User: The target is a polymerase nucleotidyl transferase domain-containing protein from Planctomycetota, possibly just one domain of it. Where does this 92-residue minibinder sit on it?

Target: MPPLTEYKLLPEGVCTLTLAQVERLFGSFQRSDRRVKLYQQLSEYVTELRQAKLNVSLIVNGSFVMPAVDDPEDIDLILVLPRDWDSQADVRPFEYNLLSKRAIKRKYGFDVFVVRDGSPEEREWIAFFTQINVKWCQPPHDLPIDCKKGLVRITL

Starting binder: MSKGERVFENFREKFKEIKEKGGSLIKEAKEYLLKEFKEMTLEEIKVFTELVRDDEDSNHKTSFISALINENFSKEKRQEILRLMAEVQGER

Folding the sequences together gives this model.
Amino acid sequence: MPPLTEYKLLPEGVCTLTLAQVERLFGSFQRSDRRVKLYQQLSEYVTELRQAKLNVSLIVNGSFVMPAVDDPEDIDLILVLPRDWDSQADVRPFEYNLLSKRAIKRKYGFDVFVVRDGSPEEREWIAFFTQINVKWCQPPHDLPIDCKKGLVRITL
Amino acid sequence: MSKGERVFENFREKFKEIKEKGGSLIKEAKEYLLKEFKEMTLEEIKVFTELVRDDEDSNHKTSFISALINENFSKEKRQEILRLMAEVQGER
């Protein structure tokens, strides 16, 4: 993992971590079991994607990837499909729910933003999630008002 | 309906479309909101921000707006707007 900035944020950019690194860095008890529960949900989703052998990756975002936040609200995911993705060739019908925004939200509580690798949409969502919500610029967090953070990729 | 309220309602609909239909609509939504923010007074921006704070998906909407402001305004202007937004968020 790249070293955190002086503000205890991932440096701007997308870094690739294993699921085990994500657990150690973001999914452990931190004044409550909130992070543990969020990680368990993430791990379950990743496991289902791996079992289905879907050739996708996930970019993990939100306050979950901000180590200084004790009680992150949720996990936001960018689901990155290969450029040549063909749903009829690449997913069996009983696996469509693994890619359905509604089904994922219902089962795991995640907001998922589906994009193709290298697309303008991917770049726009990465830029969107790189920005720090202004609420973290208030006491006690006091981040700089124009602060940015890095994101985490999990390759399946 | 005040300008802040009208801009919020239009933005809310555009943001809902982005989440449902994908990121190809992000550029259009950014262009709309940028045009309106350049024409709004600070009081109108305050009303807009209060409505965002109290709406569903407020965190995602606030991050979208912050990105827009950071990308498109001078340092002095963006500090002014983002500070106002941060103050409104702190009143919750």

Model: The site centres on a target helix bearing W125 and F128, followed by Q131 and N133, with acidic D76 and D111 on nearby strands. The binder's fourth helix lies across this centre, its first two helices meet W125, and its fifth reaches target Q138 and I145. All structures and binding effects here are computed, and none of these binders has been made or measured.

User: What do Q79->S, A86->T and E87->L do to the binder?

Model: Together they are predicted to weaken binding. In the starting fifth helix, Q79 rests against target I145, the A86 backbone hydrogen-bonds to target Q138, and E87 grazes that same residue. The variant cannot be placed reliably, so the responsible substitution is unclear.

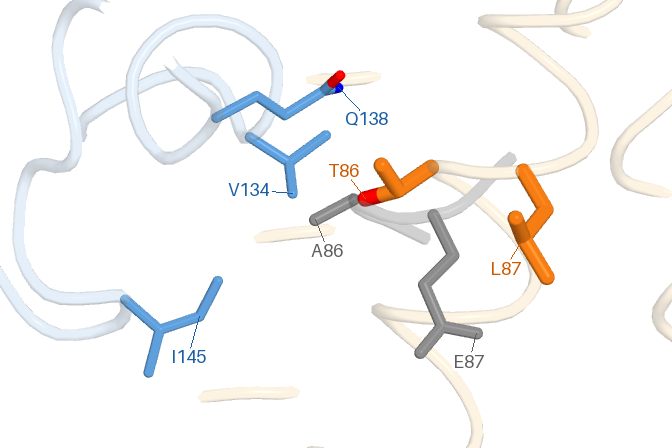
A86->T and E87->L are shown near target V134, Q138 and I145, with old side chains gray, new ones orange and target residues blue. In every panel, a dashed line is a polar contact in that particular model; a bond that most other predictions lack is treated as absent in the text.

User: And F64->M, E87->Y and G90->P?

Model: This design is predicted to impair binding. Binder F64 originally meets target F128, while E87 and G90 skim target Q138. Proline may disturb the fifth helix, but there is no dependable model of the new interface to confirm that.

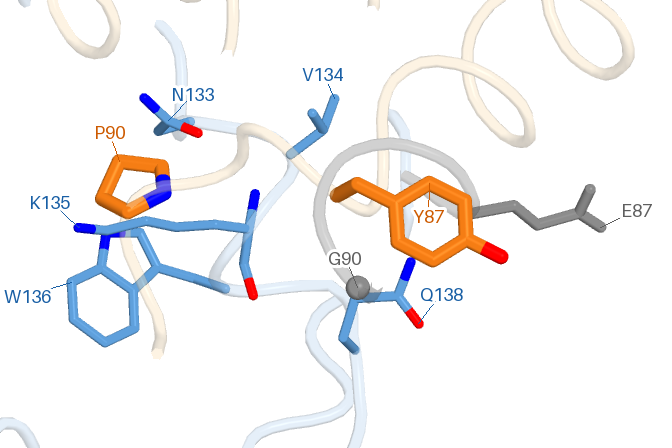
G90->P and E87->Y are overlaid on the earlier pose, near target K135, W136 and Q138.

User: What about L68->F alone?

Model: The modelled interaction gets stronger, and this becomes the running best. Neither side chain at this fourth-helix position touches the target consistently, so the effect may be indirect. Binder N70 settles against target Q131 and E71 approaches target E124, while F15 loosens from target F128 and N59 loses a hydrogen bond to target N133. These mixed shifts offer no clear explanation.

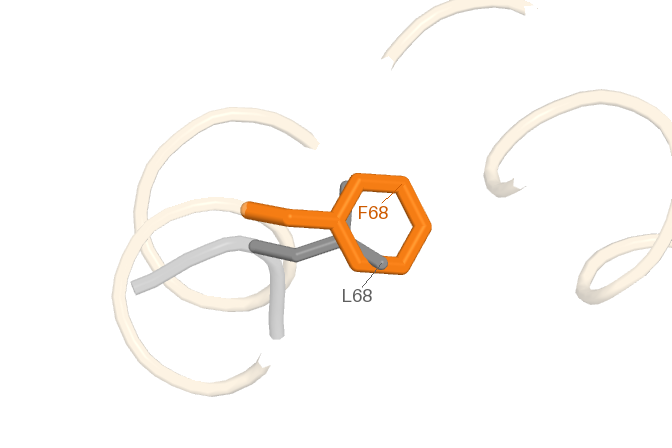
L68->F is shown with no target residue near enough to draw.

User: How does R78->H fare on that background?

Model: It is predicted to be deleterious. R78, in the fifth helix, forms a salt bridge with target D146. The shorter, mostly neutral histidine probably cannot replace it, though the variant's placement is uncertain.

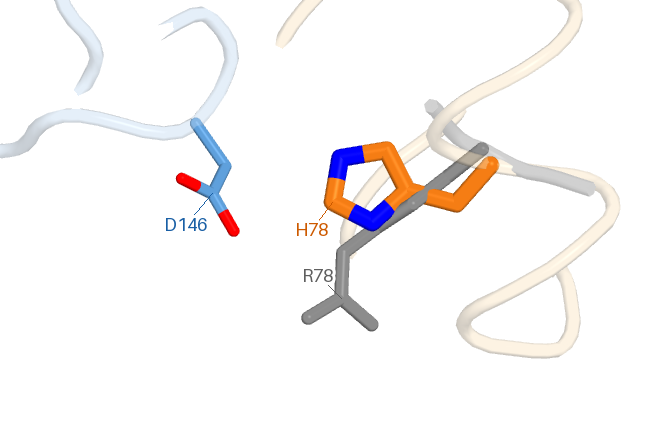
R78->H appears beside target D146.

User: Suppose S63->T, A67->L, E71->F and R78->Q come together?

Model: Predicted binding weakens sharply. In the running best, these positions face target F128, Q131, E124 and D146, respectively. The design adds bulk along the fourth helix and removes a salt-bridging charge, but it yields no trustworthy pose, and those effects cannot be separated.

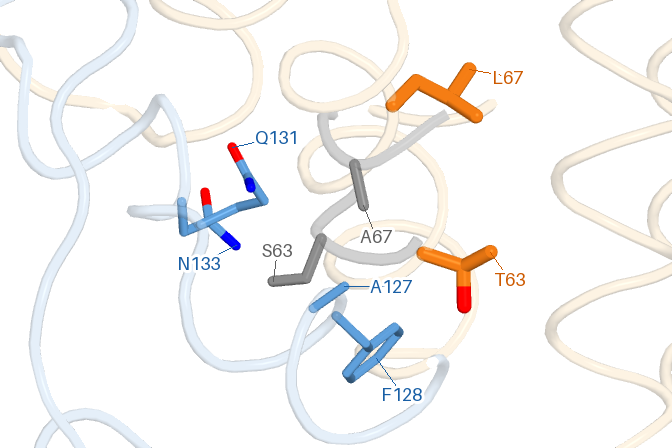
S63->T and A67->L are superimposed on the earlier pose, near target F128, Q131 and N133.

User: What happens with F15->M?

Model: The modelled interaction gets weaker. F15, in the first helix, only brushes target F128, and methionine makes no lasting target contact. The ring may contribute through that light touch or by supporting the binder's fold.

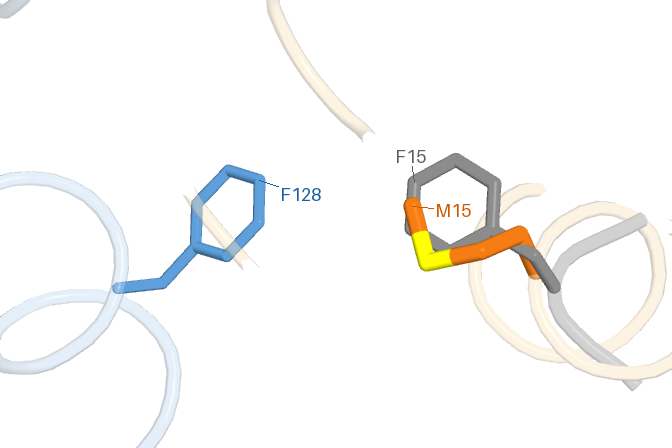
F15->M is drawn with target F128.

User: And E71->K?

Model: It is predicted to impair binding, so E71 stays. This fourth-helix glutamate lies near the similarly charged target E124. Reversing the charge might seem helpful, yet lysine finds no steady partner on the target. The contacts do not explain the loss.

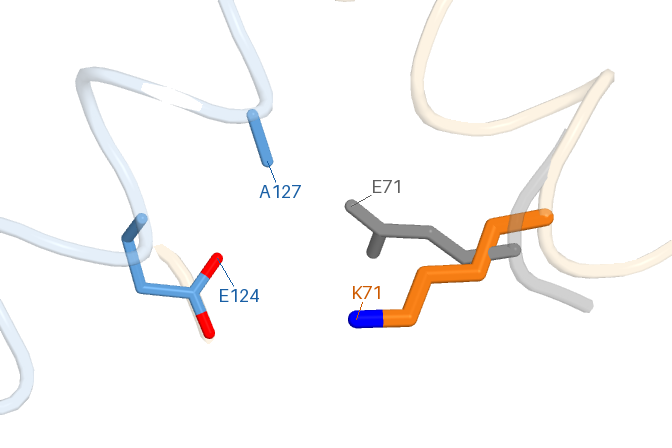
E71->K is shown with target E124 and A127.

User: What of T62->V, S63->L and F64->M?

Model: These fourth-helix substitutions are predicted to strengthen binding, and all join the running best. Where S63 meets only target F128, L63 also lies against Q131 and N133, with a backbone hydrogen bond to Q131. V62 touches target N133 more lightly than threonine does, and M64 keeps the F128 contact.

Elsewhere, binder A67 trades packing for a backbone hydrogen bond to Q131, and A86 and Q89 settle against target Q138 and K135. Binder K19 leaves target F113, and N70 loses its hydrogen bond to Q131. Leucine's broader nonpolar surface plausibly helps, but this design does not isolate it.

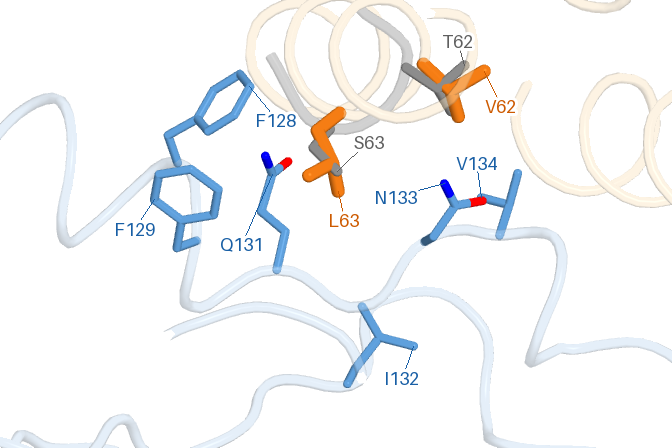
S63->L and T62->V appear among target F128, Q131, N133 and V134.

User: What does A67->L do from there?

Model: It is predicted to be strongly deleterious. Binder A67 sits close enough to target Q131 for a backbone hydrogen bond, and the leucine variant has no reliable docked position. A tight space that suits a small side chain would fit both this result and the earlier combination containing L67.

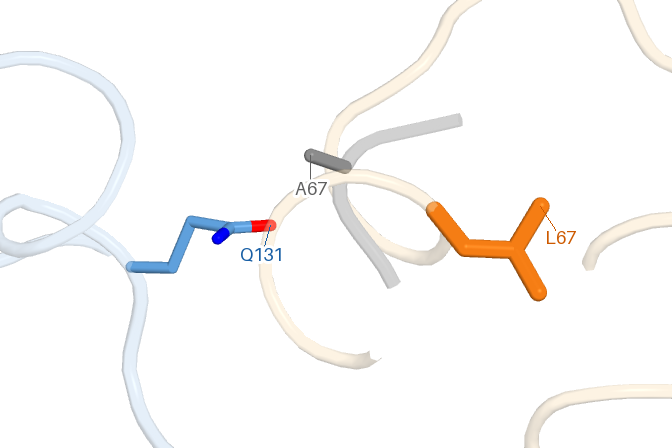
A67->L is laid onto the earlier pose beside target Q131.

User: And L63->T?

Model: The modelled interaction gets much weaker. Threonine keeps contact with target F128 but gives up Q131 and N133. Binder A67 returns from hydrogen bonding to packing against Q131, and K19 regains target F113. This single substitution suggests that a short, polar side chain cannot span the patch that leucine covers.

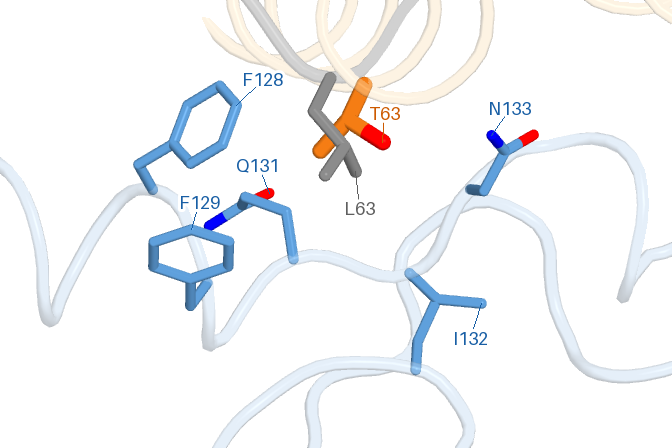
L63->T is drawn against target F128, F129, Q131 and N133.

User: How about I18->M, L63->F and L82->P?

Model: The set is predicted to impair binding severely. It alters binder I18 on target W125, L63 at the centre, and L82 on target I145. Proline could break the fifth helix and phenylalanine could crowd the centre, but without a credible pose both remain guesses.

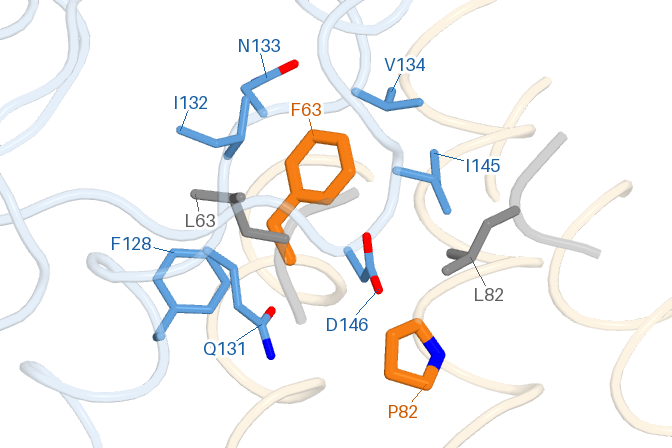
L63->F and L82->P are shown with target F128, Q131, N133 and I145.

User: What about L63->I, M64->W, A67->S and L82->E?

Model: Predicted binding falls steeply, and the new contacts cannot be assigned. The original fourth-helix residues cover target F128, Q131 and N133, where altered branching and bulk may fit poorly. Glutamate also puts a charge where L82 meets nonpolar target I145. Any of these could contribute.

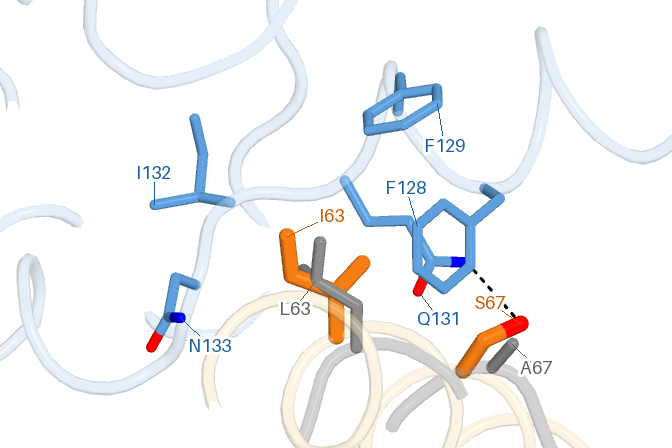
L63->I and A67->S appear near target F128, Q131 and N133.

User: What follows from S66->T?

Model: It is predicted to improve binding and is carried forward. S66, in the fourth helix, only skims target Q131 and V134, whereas threonine rests against Q131, probably helped by its extra methyl group. Binder K19, S24 and L63 gain packing with target F113, E121 and I132, respectively, although the backbone hydrogen bonds from L63 and A67 to Q131 drop out.

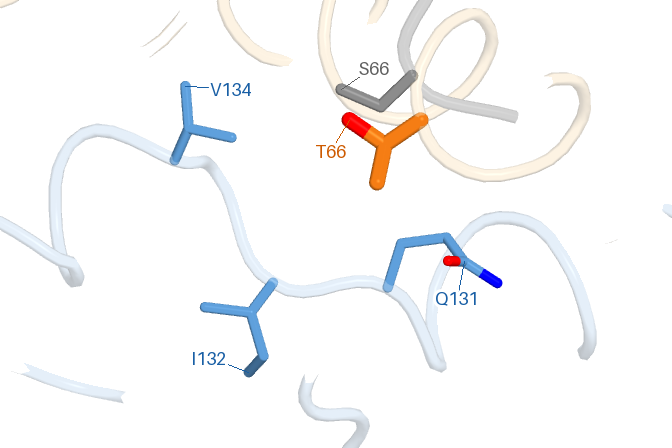
S66->T is shown beside target Q131, I132 and V134.

User: And L34->I, T49->S, H60->Q and G90->A?

Model: The combination is predicted to be beneficial, making it the running best. In the fourth helix, H60 hydrogen-bonds to target D76 and lies against D76, D111, F113 and F128. Q60 retains packing only with F113 but hydrogen-bonds to both aspartates, a role suited to its flexible amide. In the fifth helix, A90 meets target K135 and Q138, where glycine only grazes Q138. Positions 34 and 49, in the second and third helices, have no steady target contact before or after.

Binder K19 gains a salt bridge to target D111 and I26 reaches F128, though D57 nears the like charge of D111. Binder S24, K30 and L63 lose their links to target E121, E124 and I132. No single substitution can take the credit.

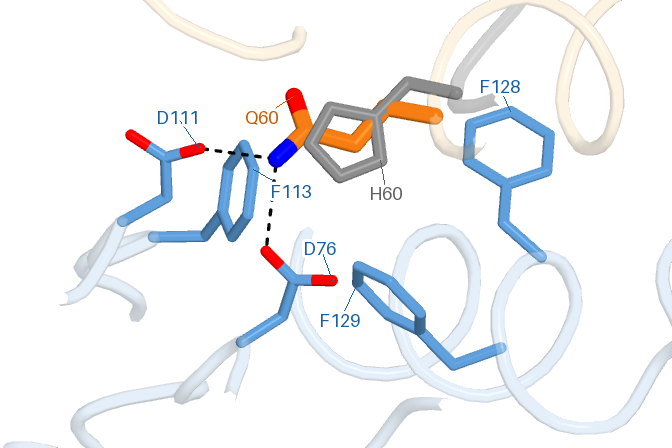
H60->Q is drawn with target D76, D111, F113 and F128.

User: What does R92->K do?

Model: It is predicted to be neutral, so the running best keeps R92. Both residues leave a positive side chain at the binder's tail, and neither engages the target consistently.

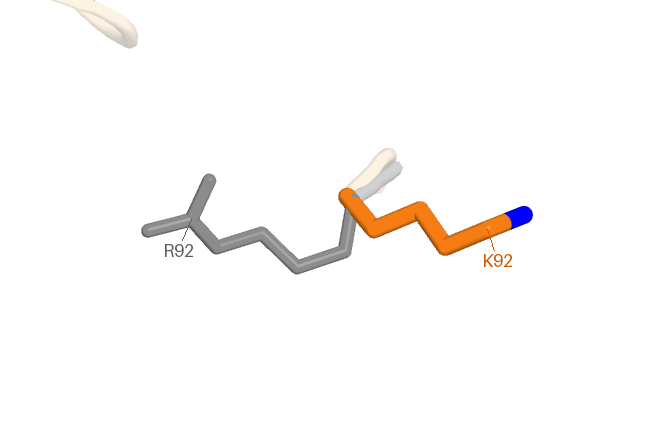
R92->K appears with no target residue within drawing distance.

User: How do I26->F, L63->R, M64->I and A86->Y fare?

Model: They are predicted to weaken binding greatly. Binder I26, L63 and M64 all converge on target F128, and A86 fits against target V134 and Q138. Larger rings and a central charge may disrupt that fit, though the variant's arrangement is unresolved.

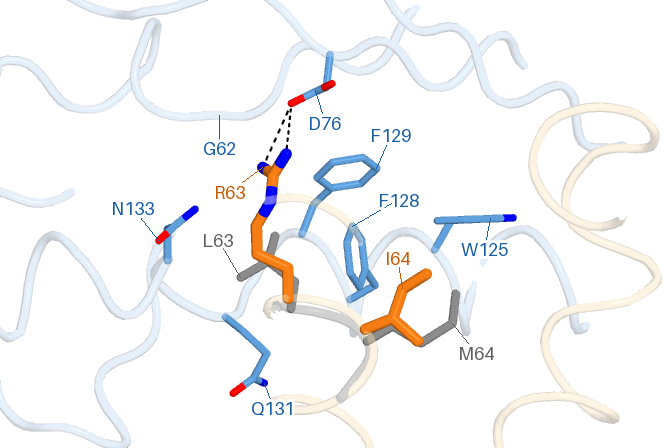
L63->R and M64->I are shown among target W125, F128, F129 and Q131.

User: And D57->Q, L63->R and Q89->R?

Model: The modelled interaction gets far weaker, with no convincing pose. Replacing D57, in a binder loop, should ease repulsion from target D111. However, R89 brings a positive charge where glutamine meets target K135, and R63 brings one where leucine meets target F128 and F129. Both designs containing R63 suffer, which casts suspicion on it without isolating it.

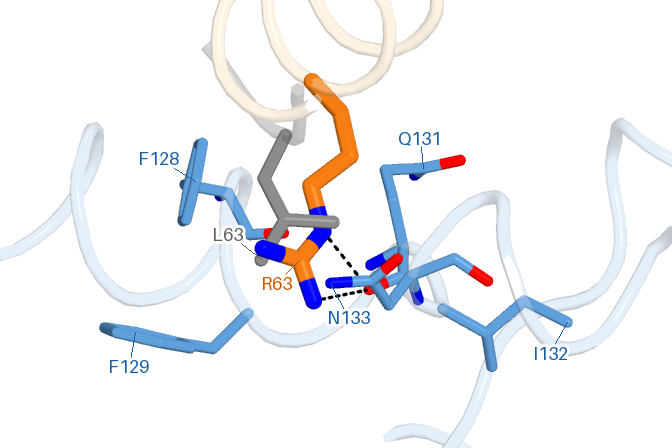
L63->R appears beside target F128, F129, Q131 and N133.

User: What about L63->F by itself?

Model: It is predicted to be highly deleterious. The ring keeps leucine's neighbours, target F128, F129, Q131 and N133, and adds I132. Yet binder positions 63 and 67 lose their backbone hydrogen bonds to Q131, which are present again in the running best. I18 also leaves target W125, and A90 leaves target K135. The rigid ring may wedge the surfaces apart, gaining local contact at the expense of the wider fit.

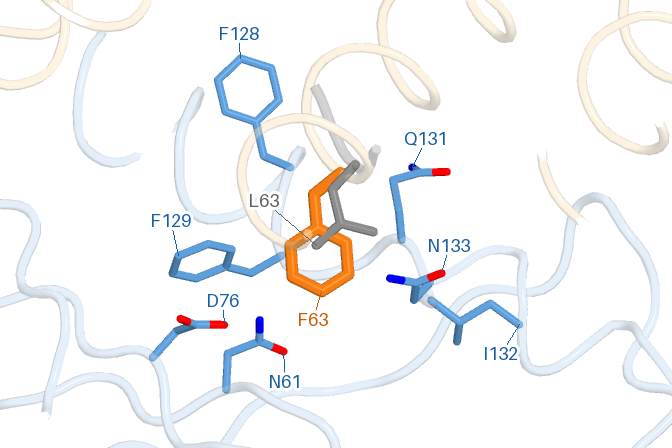
L63->F is drawn with target F128, F129, Q131, I132 and N133.

User: Which design is best overall?

Model: The one carrying L34->I, T49->S, H60->Q, T62->V, S63->L, F64->M, S66->T, L68->F and G90->A. It is predicted to bind far more strongly than the start, and its interface is modelled with confidence.

Final binder: MSKGERVFENFREKFKEIKEKGGSLIKEAKEYLIKEFKEMTLEEIKVFSELVRDDEDSNQKVLMITAFINENFSKEKRQEILRLMAEVQAER

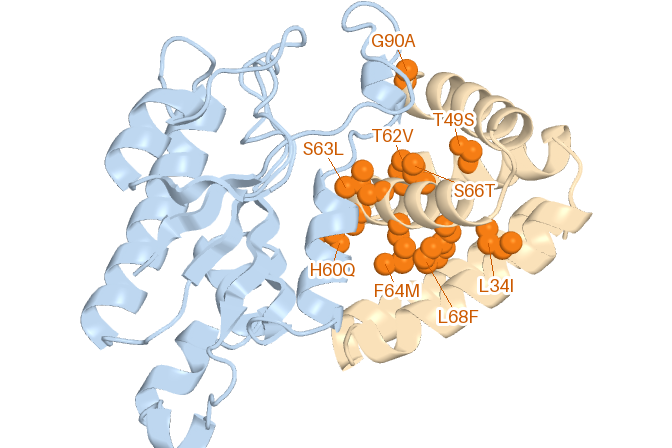
The whole final complex shows the target in pale blue and the binder in pale orange, with side chains that differ from the start as orange spheres.

User: So what does this target want from a binder?

Model: The predictions favor a closely fitted nonpolar face over target W125, F128 and F129, supplied by binder I18, I26, L63, M64, A67 and F68, which touches F128 in the final model. Single substitutions support leucine at 63, small alanine at 67, threonine at 66 and phenylalanine at 68.

Around that centre, they favor polar partners for the target's aspartates, with binder Q60 bonding to D76 and D111 and K19 pairing with D111. Along the fifth helix, nonpolar L82 covers target I145, while small A86 and A90 and neutral Q89 line the stretch from target V134 to Q138. These preferences are less certain, since they rest on contacts and combined substitutions.

The predictions argue against threonine, phenylalanine and probably arginine at 63, and against bulk at 67. They also disfavor F15->M, E71->K and R78->H on the earlier background, so even peripheral residues deserve care. An added contact or a seemingly complementary charge is best judged by what happens to the whole modelled interface.